Binder variants against a bacterial GIY-YIG domain-containing protein

Target, a GIY-YIG domain-containing protein: MNKRGFVYILTNQNQTVLYIGVTSNLKQRIYQHKNMLVEGFSKKYRTHKLVYYEIAENIESAILREKQLKRWHKDWKVNLIKQSNPDLDDLYDSL

Starting antibody Fv, with heavy (H:) and light (L:) chains each numbered sequentially: VH: QVQLQESGPGLVKPSETLSLTCTVSGFPINKYFLHWVRQAPGKGLEWLGVIMLQGYTYYNTPFTSRLTISVDTSKNQFSLKLSSVTAADTAVYYCARLGRGGSDHWGQGTLVTVSS VL: EIVLTQSPDFQSVTPKEKVTITCRASQSVLSKLHWYQQKPDQSPKLLIKHASTLESGIPSRFSGSGSGTDFTLTINSLEAEDAATYYCQQIIITVLTFGQGTKLEIK

Backbone model:
Amino acid sequence: MNKRGFVYILTNQNQTVLYIGVTSNLKQRIYQHKNMLVEGFSKKYRTHKLVYYEIAENIESAILREKQLKRWHKDWKVNLIKQSNPDLDDLYDSL
Amino acid sequence: QVQLQESGPGLVKPSETLSLTCTVSGFPINKYFLHWVRQAPGKGLEWLGVIMLQGYTYYNTPFTSRLTISVDTSKNQFSLKLSSVTAADTAVYYCARLGRGGSDHWGQGTLVTVSS
Amino acid sequence: EIVLTQSPDFQSVTPKEKVTITCRASQSVLSKLHWYQQKPDQSPKLLIKHASTLESGIPSRFSGSGSGTDFTLTINSLEAEDAATYYCQQIIITVLTFGQGTKLEIK
């Protein structure tokens, strides 16, 4: 079976910082973020709220999309998120 | 006022490419998700795909090999091309601005018939 | 991915009665669900956004409820002009899906 890739965006409680990641298992990866099991930026700034994700055909496509989004200005990323999630709800419980 | 208008040929021969253009006004086209949705006669709504900010596209799975959505920001237009059409692609085609937690805006729809 | 199943597919209804239409999602969509009305030969029209918020200009006889996987559209005291097909739509992910539709006809 082909494994799908996921590109996701996390934010902190105050909604001032964005974290972009990629994974083949979105639910497990967000659980790890929420439980401080992922070292680095996300743990330091407590970006644990899942506010956006995309499903790519495979992990390679998801990695390319992640790189594209990381180059975006923050305002563009906020606009992208708010097109589907204007209230910045945590999407984790829907996984 | 936000407006979207579909245009293109109403008749397409089998195996050819269906090509439609949506002309928009009242908003900056590059700041919104722009969608194509179709409806076969007597059937339900079928989402085809979206073009997102910076030209990134997502297509509904059955259409990934045949569908192209593109945007021309200088003309305030985005387009749909569906290759290798059959009678099953006969439908009313809508362009739409969906999302932004608020108002939806739909075109009036244009019927495309696939027939010899 | 996310399948929306409406019930019923068709209903013949009497004016002034209360009508309920259900939508069930194959996985939780939180409250990220819209309801549309489509009259013959017209574009779809947004009625309810985010499960329960009435769109501007829509009569108050329409209401929506639910969260997670089970959602209901209610028309309290049906009018003749409400004869239409109704669709639910999930908006939790970029790949949108619609329910199959529920057609209401006036008896």
């Amino acid at each position: 079976m082909n494994k799908r890739g996921f590109v996701y965006i996390l934010t902190n409680q105050n909604q001032t910082v964005l974290y972009i990641g990629v994974t083949s298992n979105l639910k497990q990866r967000i659980y790890q973020h929420k439980n401080m099991l992922v070292e680095g930026f996300s743990k330091k700034y407590r970006t644990h709220k899942l506010v956006y994700y995309e499903i790519a055909e495979n992990i390679e496509s998801a990695i390319l999309r992640e790189k594209q989004l990381k180059r975006w200005h923050k305002d563009w990323k906020v606009n992208l998120i708010k097109q589907s999630n204007p209230d910045l709800d945590d999407l984790y419980d829907s996984l | 006022q936000v407006q979207l208008q579909e245009s293109g040929p109403g008749l397409v021969k089998p195996s050819e490419t269906l090509s439609l253009t949506c002309t928009v006004s009242g908003f900056p086209i590059n700041k919104y998700f722009l969608h194509w949705v179709r409806q076969a006669p007597g059937k339900g709504l079928e989402w085809l795909g979206v073009i997102m900010l910076q030209g990134y596209t997502y297509y509904n799975t059955p259409f990934t090999s045949r569908l192209t959505i593109s945007v021309d920001t200088s003309k305030n237009q985005f387009s749909l091309k569906l290759s290798s059409v059959t009678a099953a692609d006969t439908a009313v085609y809508y362009c739409a601005r969906l999302g932004r937690g608020g108002s939806d805006h739909w075109g009036q729809g244009t019927l495309v018939t696939v027939s010899s | 991915e996310i399948v929306l199943t409406q019930s019923p597919d068709f209903q013949s209804v009497t004016p002034k009665e209360k009508v309920t239409i259900t939508c069930r999602a194959s996985q939780s969509v939180l409250s990220k669900l819209h309801w549309y009305q489509q009259k013959p030969d017209q574009s779809p029209k947004l009625l309810i956004k985010h499960a329960s918020t009435l769109e501007s200009g829509i009569p108050s006889r329409f209401s929506g409820s639910g969260s997670g996987t089970d959602f209901t559209l209610t028309i309290n005291s049906l009018e003749a002009e409400d004869a239409a097909t109704y669709y639910c739509q999930q908006i939790i992910i970029t790949v949108l899906t619609f329910g199959q539709g529920t057609k209401l006809e006036i008896k």

All structures and binding outcomes are computed predictions, with no experimental measurement behind them.

Step 1. L:p.Lys32Phe seems, by prediction, to diminish affinity greatly. In the starting design, L:Lys32 of CDR-L1 hydrogen-bonds to target Asn85, forms a salt bridge with target Asp89 and lies against both. With phenylalanine, the binder cannot be placed reliably on the target, possibly because nothing takes over the pairing with Asp89. The starting design remains the parent.

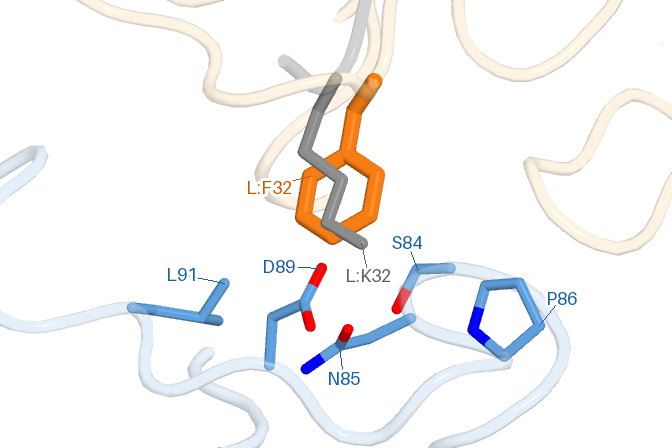
L:p.Lys32Phe with target Ser84, Asn85, Pro86, Asp89 and Leu91, showing the old side chain in gray, the new one in orange and target residues in blue. Throughout, dashed lines are the polar contacts of just the one model drawn; the text counts only contacts that most of the models share.

Step 2. The binder is changed by H:p.Gln54Asp, and a large enhancement of predicted binding follows. The CDR-H2 glutamine rests against target Trp72 and Trp76. Aspartate keeps the Trp72 contact and adds a salt bridge to target Arg65, a charge pairing that probably drives the gain. H:Phe33 and H:Leu53 also gain contacts with target Gln83, H:Tyr58 shifts its hydrogen bond from the target Ile55 backbone to Glu54, and L:His50 leaves target Pro86. This variant becomes the parent.

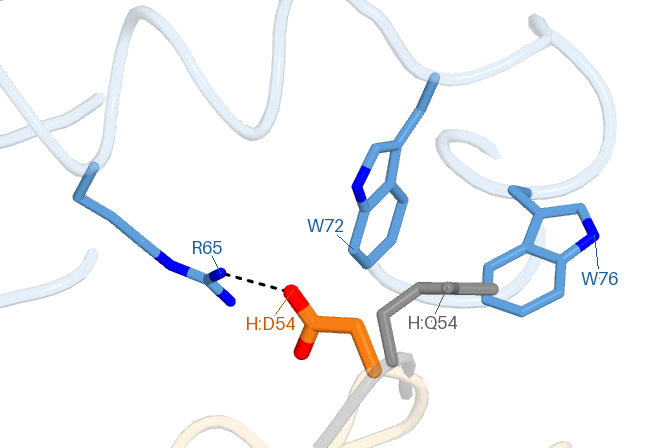
H:p.Gln54Asp with target Arg65, Trp72 and Trp76.

Step 3. Relative to the parent, H:p.Met52Glu with H:p.Tyr58Arg is predicted to be strongly detrimental to binding. In CDR-H2, H:Met52 only grazes the target, while H:Tyr58 hydrogen-bonds to target Glu54. The new H:Glu52 forms a salt bridge with target Arg65 but lies near Glu54, and H:Arg58 does the reverse. Repulsion between like charges may offset both bridges, although this step cannot apportion the loss. Neither replacement is kept.

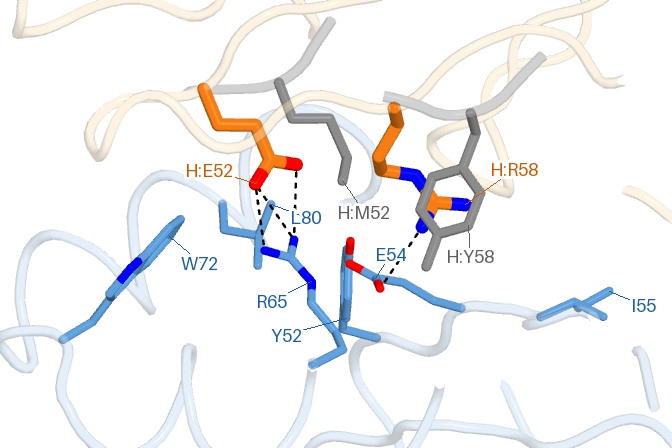
H:p.Met52Glu and H:p.Tyr58Arg with target Tyr52, Glu54, Ile55, Arg65, Trp72 and Leu80.

Step 4. L:p.Ser31Lys seems to leave predicted affinity intact. Neither serine nor lysine makes a lasting target contact from this CDR-L1 position, so the added charge appears to find no partner in this setting. The parent is retained.

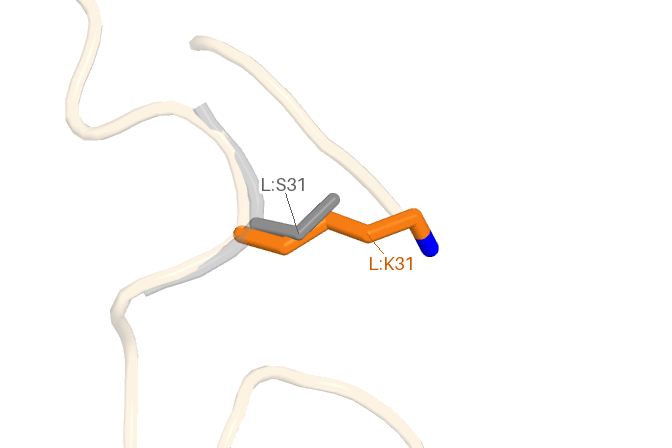
L:p.Ser31Lys, with no target residue near enough to be drawn.

Step 5. The replacement L:p.Ser28Thr is followed by severe impairment of modelled binding. Both side chains touch target Ser94 from CDR-L1. L:Ile92 gains a contact with that serine, but L:Gln27 loses its hydrogen bond to the Ser94 backbone, L:Lys32 no longer lies against target Asn85, and H:Leu53 leaves target Trp72. The extra methyl group may shift how the binder sits, with effects on both chains. Serine is kept.

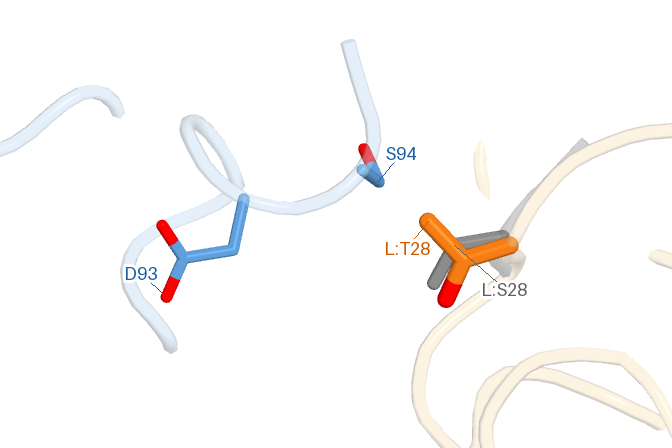
L:p.Ser28Thr with target Asp93 and Ser94.

Step 6. L:p.Lys32Gln is expected to be highly detrimental to binding compared with the parent. The binder adopts a different pose, in which the glutamine rests against target Tyr53 and hydrogen-bonds to its backbone, in place of the lysine's contacts with target Asn85, Asp89 and Leu91. Glutamine is polar but uncharged, which suggests that the parent's pose depends on a positive charge reaching Asp89. The replacement is dropped.

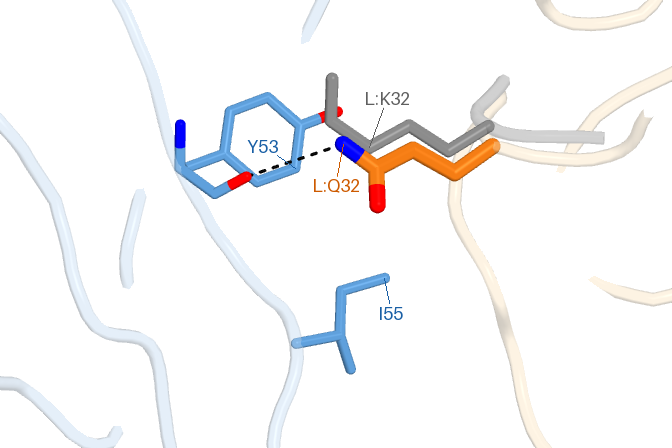
L:p.Lys32Gln with target Tyr53 and Ile55, the old binder being superimposed on the new pose.

Step 7. H:p.Gly99Arg appears to diminish computed affinity sharply. This CDR-H3 position only brushes target Gln83 with either residue. Elsewhere, H:Phe33 loses its backbone hydrogen bond to Gln83 and H:Leu53 loses contact with target Trp72. The local contacts do not explain the result, though the loop may need glycine's small size or flexibility. Glycine stays.

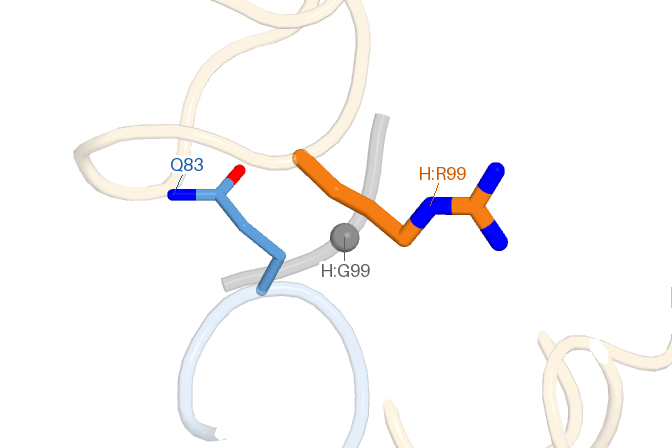
H:p.Gly99Arg with target Gln83.

Step 8. The binder is changed by H:p.Lys31Thr and H:p.Leu53Ser, and the predicted consequence is a large impairment. H:Lys31 in CDR-H1 makes backbone hydrogen bonds to target Asn79 and Gln83, while H:Leu53 in CDR-H2 nestles among target Trp72, Trp76, Asn79, Leu80 and Gln83. Neither new residue holds a stable contact, and L:Thr94 leaves target Tyr52. Serine is plausibly too small and polar for this largely hydrophobic patch, but the effects of the two replacements are not separated. Both are discarded.

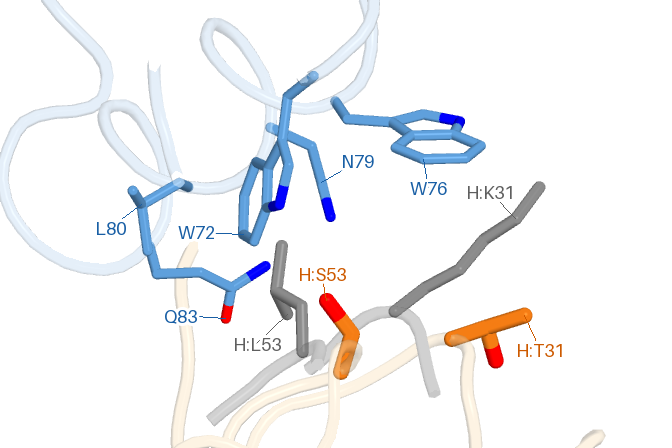
H:p.Lys31Thr and H:p.Leu53Ser with target Trp72, Trp76, Asn79, Leu80 and Gln83.

Step 9. H:p.Tyr58Arg alone is predicted to be very unfavorable for binding relative to the parent. Tyrosine lies against target Glu54 and hydrogen-bonds to it, whereas arginine bonds only to the backbone of target Ile55. No salt bridge with Glu54 forms, and in this parent the backbone bond seems a poor exchange. Tyrosine is retained.

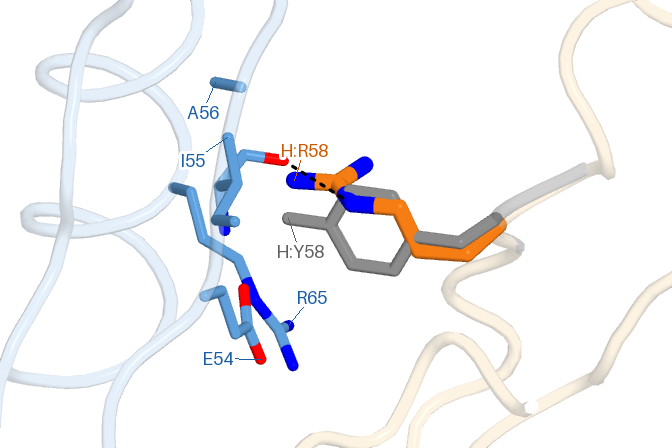
H:p.Tyr58Arg with target Glu54, Ile55, Ala56 and Arg65.

Step 10. H:p.Tyr58Phe seems to lower modelled affinity greatly. The ring still meets target Glu54, but without the hydroxyl it cannot hydrogen-bond. H:Met52 gains a contact with target Leu80, while H:Lys31 and H:Phe33 lose their backbone bonds to target Gln83 and H:Leu53 leaves target Trp72. The hydroxyl may therefore help seat the heavy chain of this parent, which is kept.

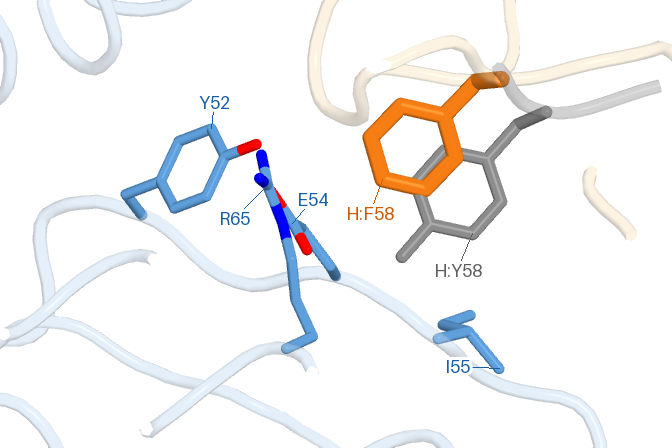
H:p.Tyr58Phe with target Tyr52, Glu54, Ile55 and Arg65.

Step 11. The binder receives L:p.Ile91Ser, and what follows is enhancement of predicted binding. Both residues make only marginal contact with target Ser84 from CDR-L3. L:Lys32 stops packing against target Asp89 but keeps the salt bridge. These contacts do not account for the gain. The variant becomes the parent.

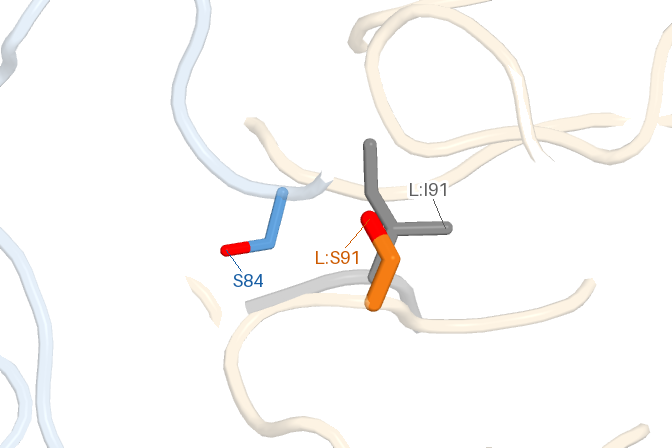
L:p.Ile91Ser with target Ser84.

Step 12. L:p.Ser31Lys, made in the new parent, is expected to be neutral for binding. As in step 4, neither residue engages the target consistently, perhaps because the adjacent L:Lys32 already pairs with target Asp89. The parent is unchanged.

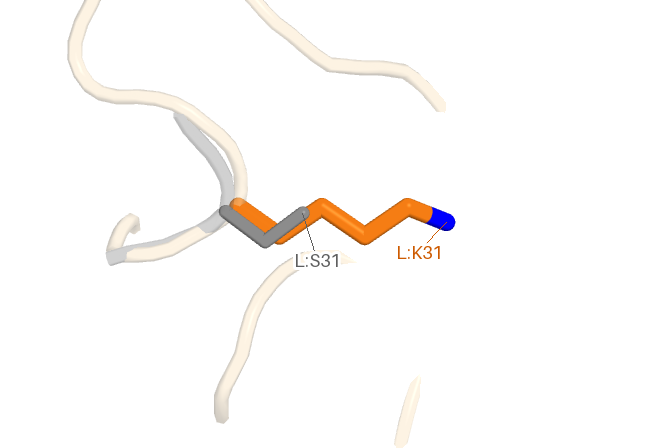
L:p.Ser31Lys, with no target residue within drawing range.

Step 13. L:p.Ser31Lys together with L:p.Lys32Phe seems to enhance predicted affinity. L:Lys31 now forms salt bridges with target Asp87 and Asp89. L:Phe32 gives up the former lysine's polar bonds and lies against target Asn85 and Leu91, and L:Leu30 gains a contact with target Asp93. Since L:p.Ser31Lys alone is neutral in this parent, and L:p.Lys32Phe alone fares far worse in the starting design, the two probably cooperate: one takes over the charge pairing and frees the other for hydrophobic contact. Both are carried forward.

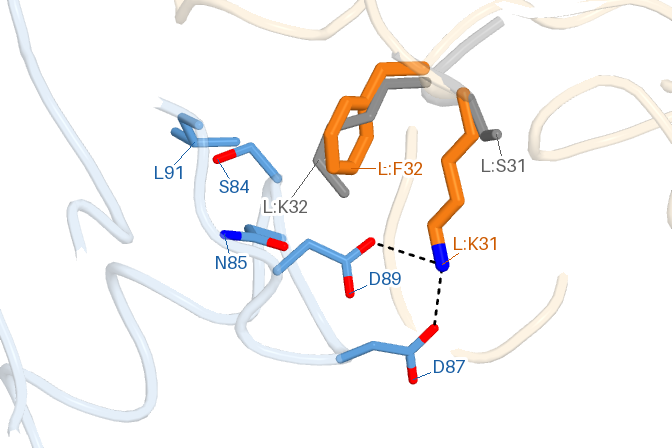
L:p.Ser31Lys and L:p.Lys32Phe with target Ser84, Asn85, Asp87, Asp89 and Leu91.

Step 14. The binder is changed by H:p.Arg100Phe, with no net effect on computed binding. The CDR-H3 arginine hydrogen-bonds to target Asn79 and rests on target Gln83, whereas phenylalanine only skims target Gln83 and Pro86. The arginine's contacts thus appear to contribute little overall. The parent is retained.

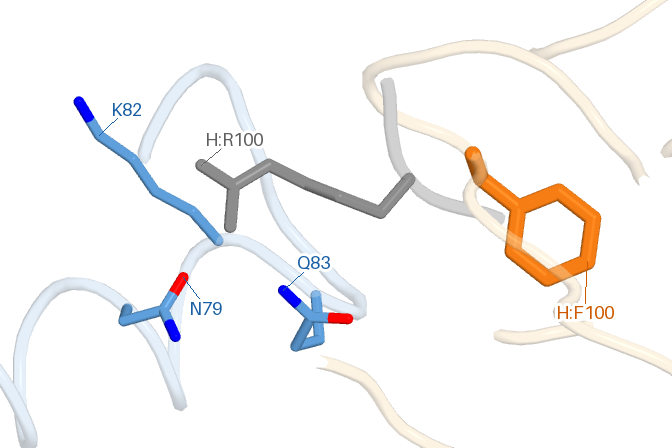
H:p.Arg100Phe with target Asn79, Lys82 and Gln83.

Step 15. H:p.Tyr58Lys with H:p.Arg100Gly is predicted to be about neutral for binding relative to the parent. H:Lys58 trades the tyrosine's contacts with target Glu54 for a hydrogen bond to the target Ile55 backbone. H:Gly100 lacks the arginine's contacts but makes a main-chain hydrogen bond with the backbone of target Gln83. A similar trade at H:58 is costly in step 9, so the glycine, the intervening light-chain replacements or lysine itself may make the difference. Neither replacement is adopted.

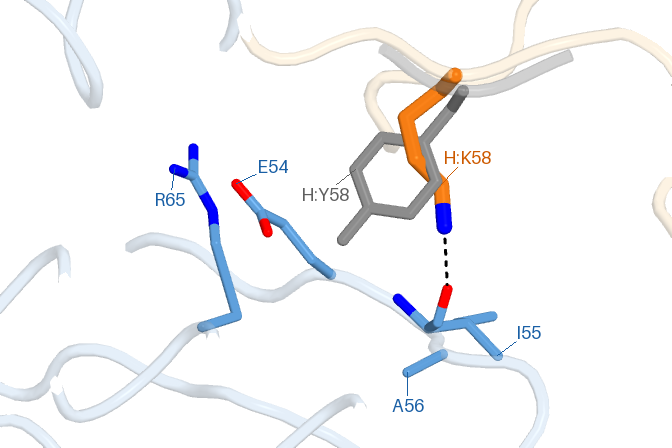
H:p.Tyr58Lys with target Glu54, Ile55, Ala56 and Arg65.

The best design overall is that of step 13, which carries H:p.Gln54Asp, L:p.Ser31Lys, L:p.Lys32Phe and L:p.Ile91Ser. It is predicted to bind far better than the starting design, and its interface is modelled with confidence.

Final sequence: VH: QVQLQESGPGLVKPSETLSLTCTVSGFPINKYFLHWVRQAPGKGLEWLGVIMLDGYTYYNTPFTSRLTISVDTSKNQFSLKLSSVTAADTAVYYCARLGRGGSDHWGQGTLVTVSS VL: EIVLTQSPDFQSVTPKEKVTITCRASQSVLKFLHWYQQKPDQSPKLLIKHASTLESGIPSRFSGSGSGTDFTLTINSLEAEDAATYYCQQSIITVLTFGQGTKLEIK

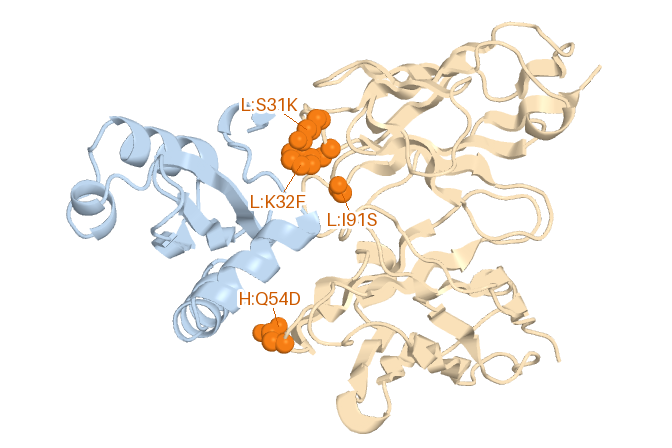
The whole final complex, with the target in pale blue, the binder in pale orange and side chains that differ from the start as orange spheres.

On the heavy chain, the predictions favor an acidic side chain at H:54 to pair with target Arg65, and hydrophobic residues at H:33 and H:53 to cover the target surface around Trp72, Leu80 and Gln83. Backbone hydrogen bonds from H:31 and H:33 to target Gln83 support this region. Tyrosine is the safest choice at H:58, facing target Glu54, although lysine is tolerated alongside H:Gly100. Position H:100 accepts quite different residues.

On the light chain, the predictions favor a lysine that reaches target Asp89, best placed at L:31, where it also meets target Asp87, with phenylalanine at L:32 against target Leu91. Serine is preferred to threonine at L:28 and to isoleucine at L:91. L:Leu30, L:His50, L:Ile93 and L:Thr94 supply further packing but are untested.

The predictions argue against removing the L:32 charge without a neighbor to take it over, putting a bulky arginine at H:99, or placing arginine or phenylalanine at H:58. They also disfavor the paired change to small polar residues at H:31 and H:53, and new charges that sit close to both target Glu54 and Arg65, where attraction to one brings repulsion from the other.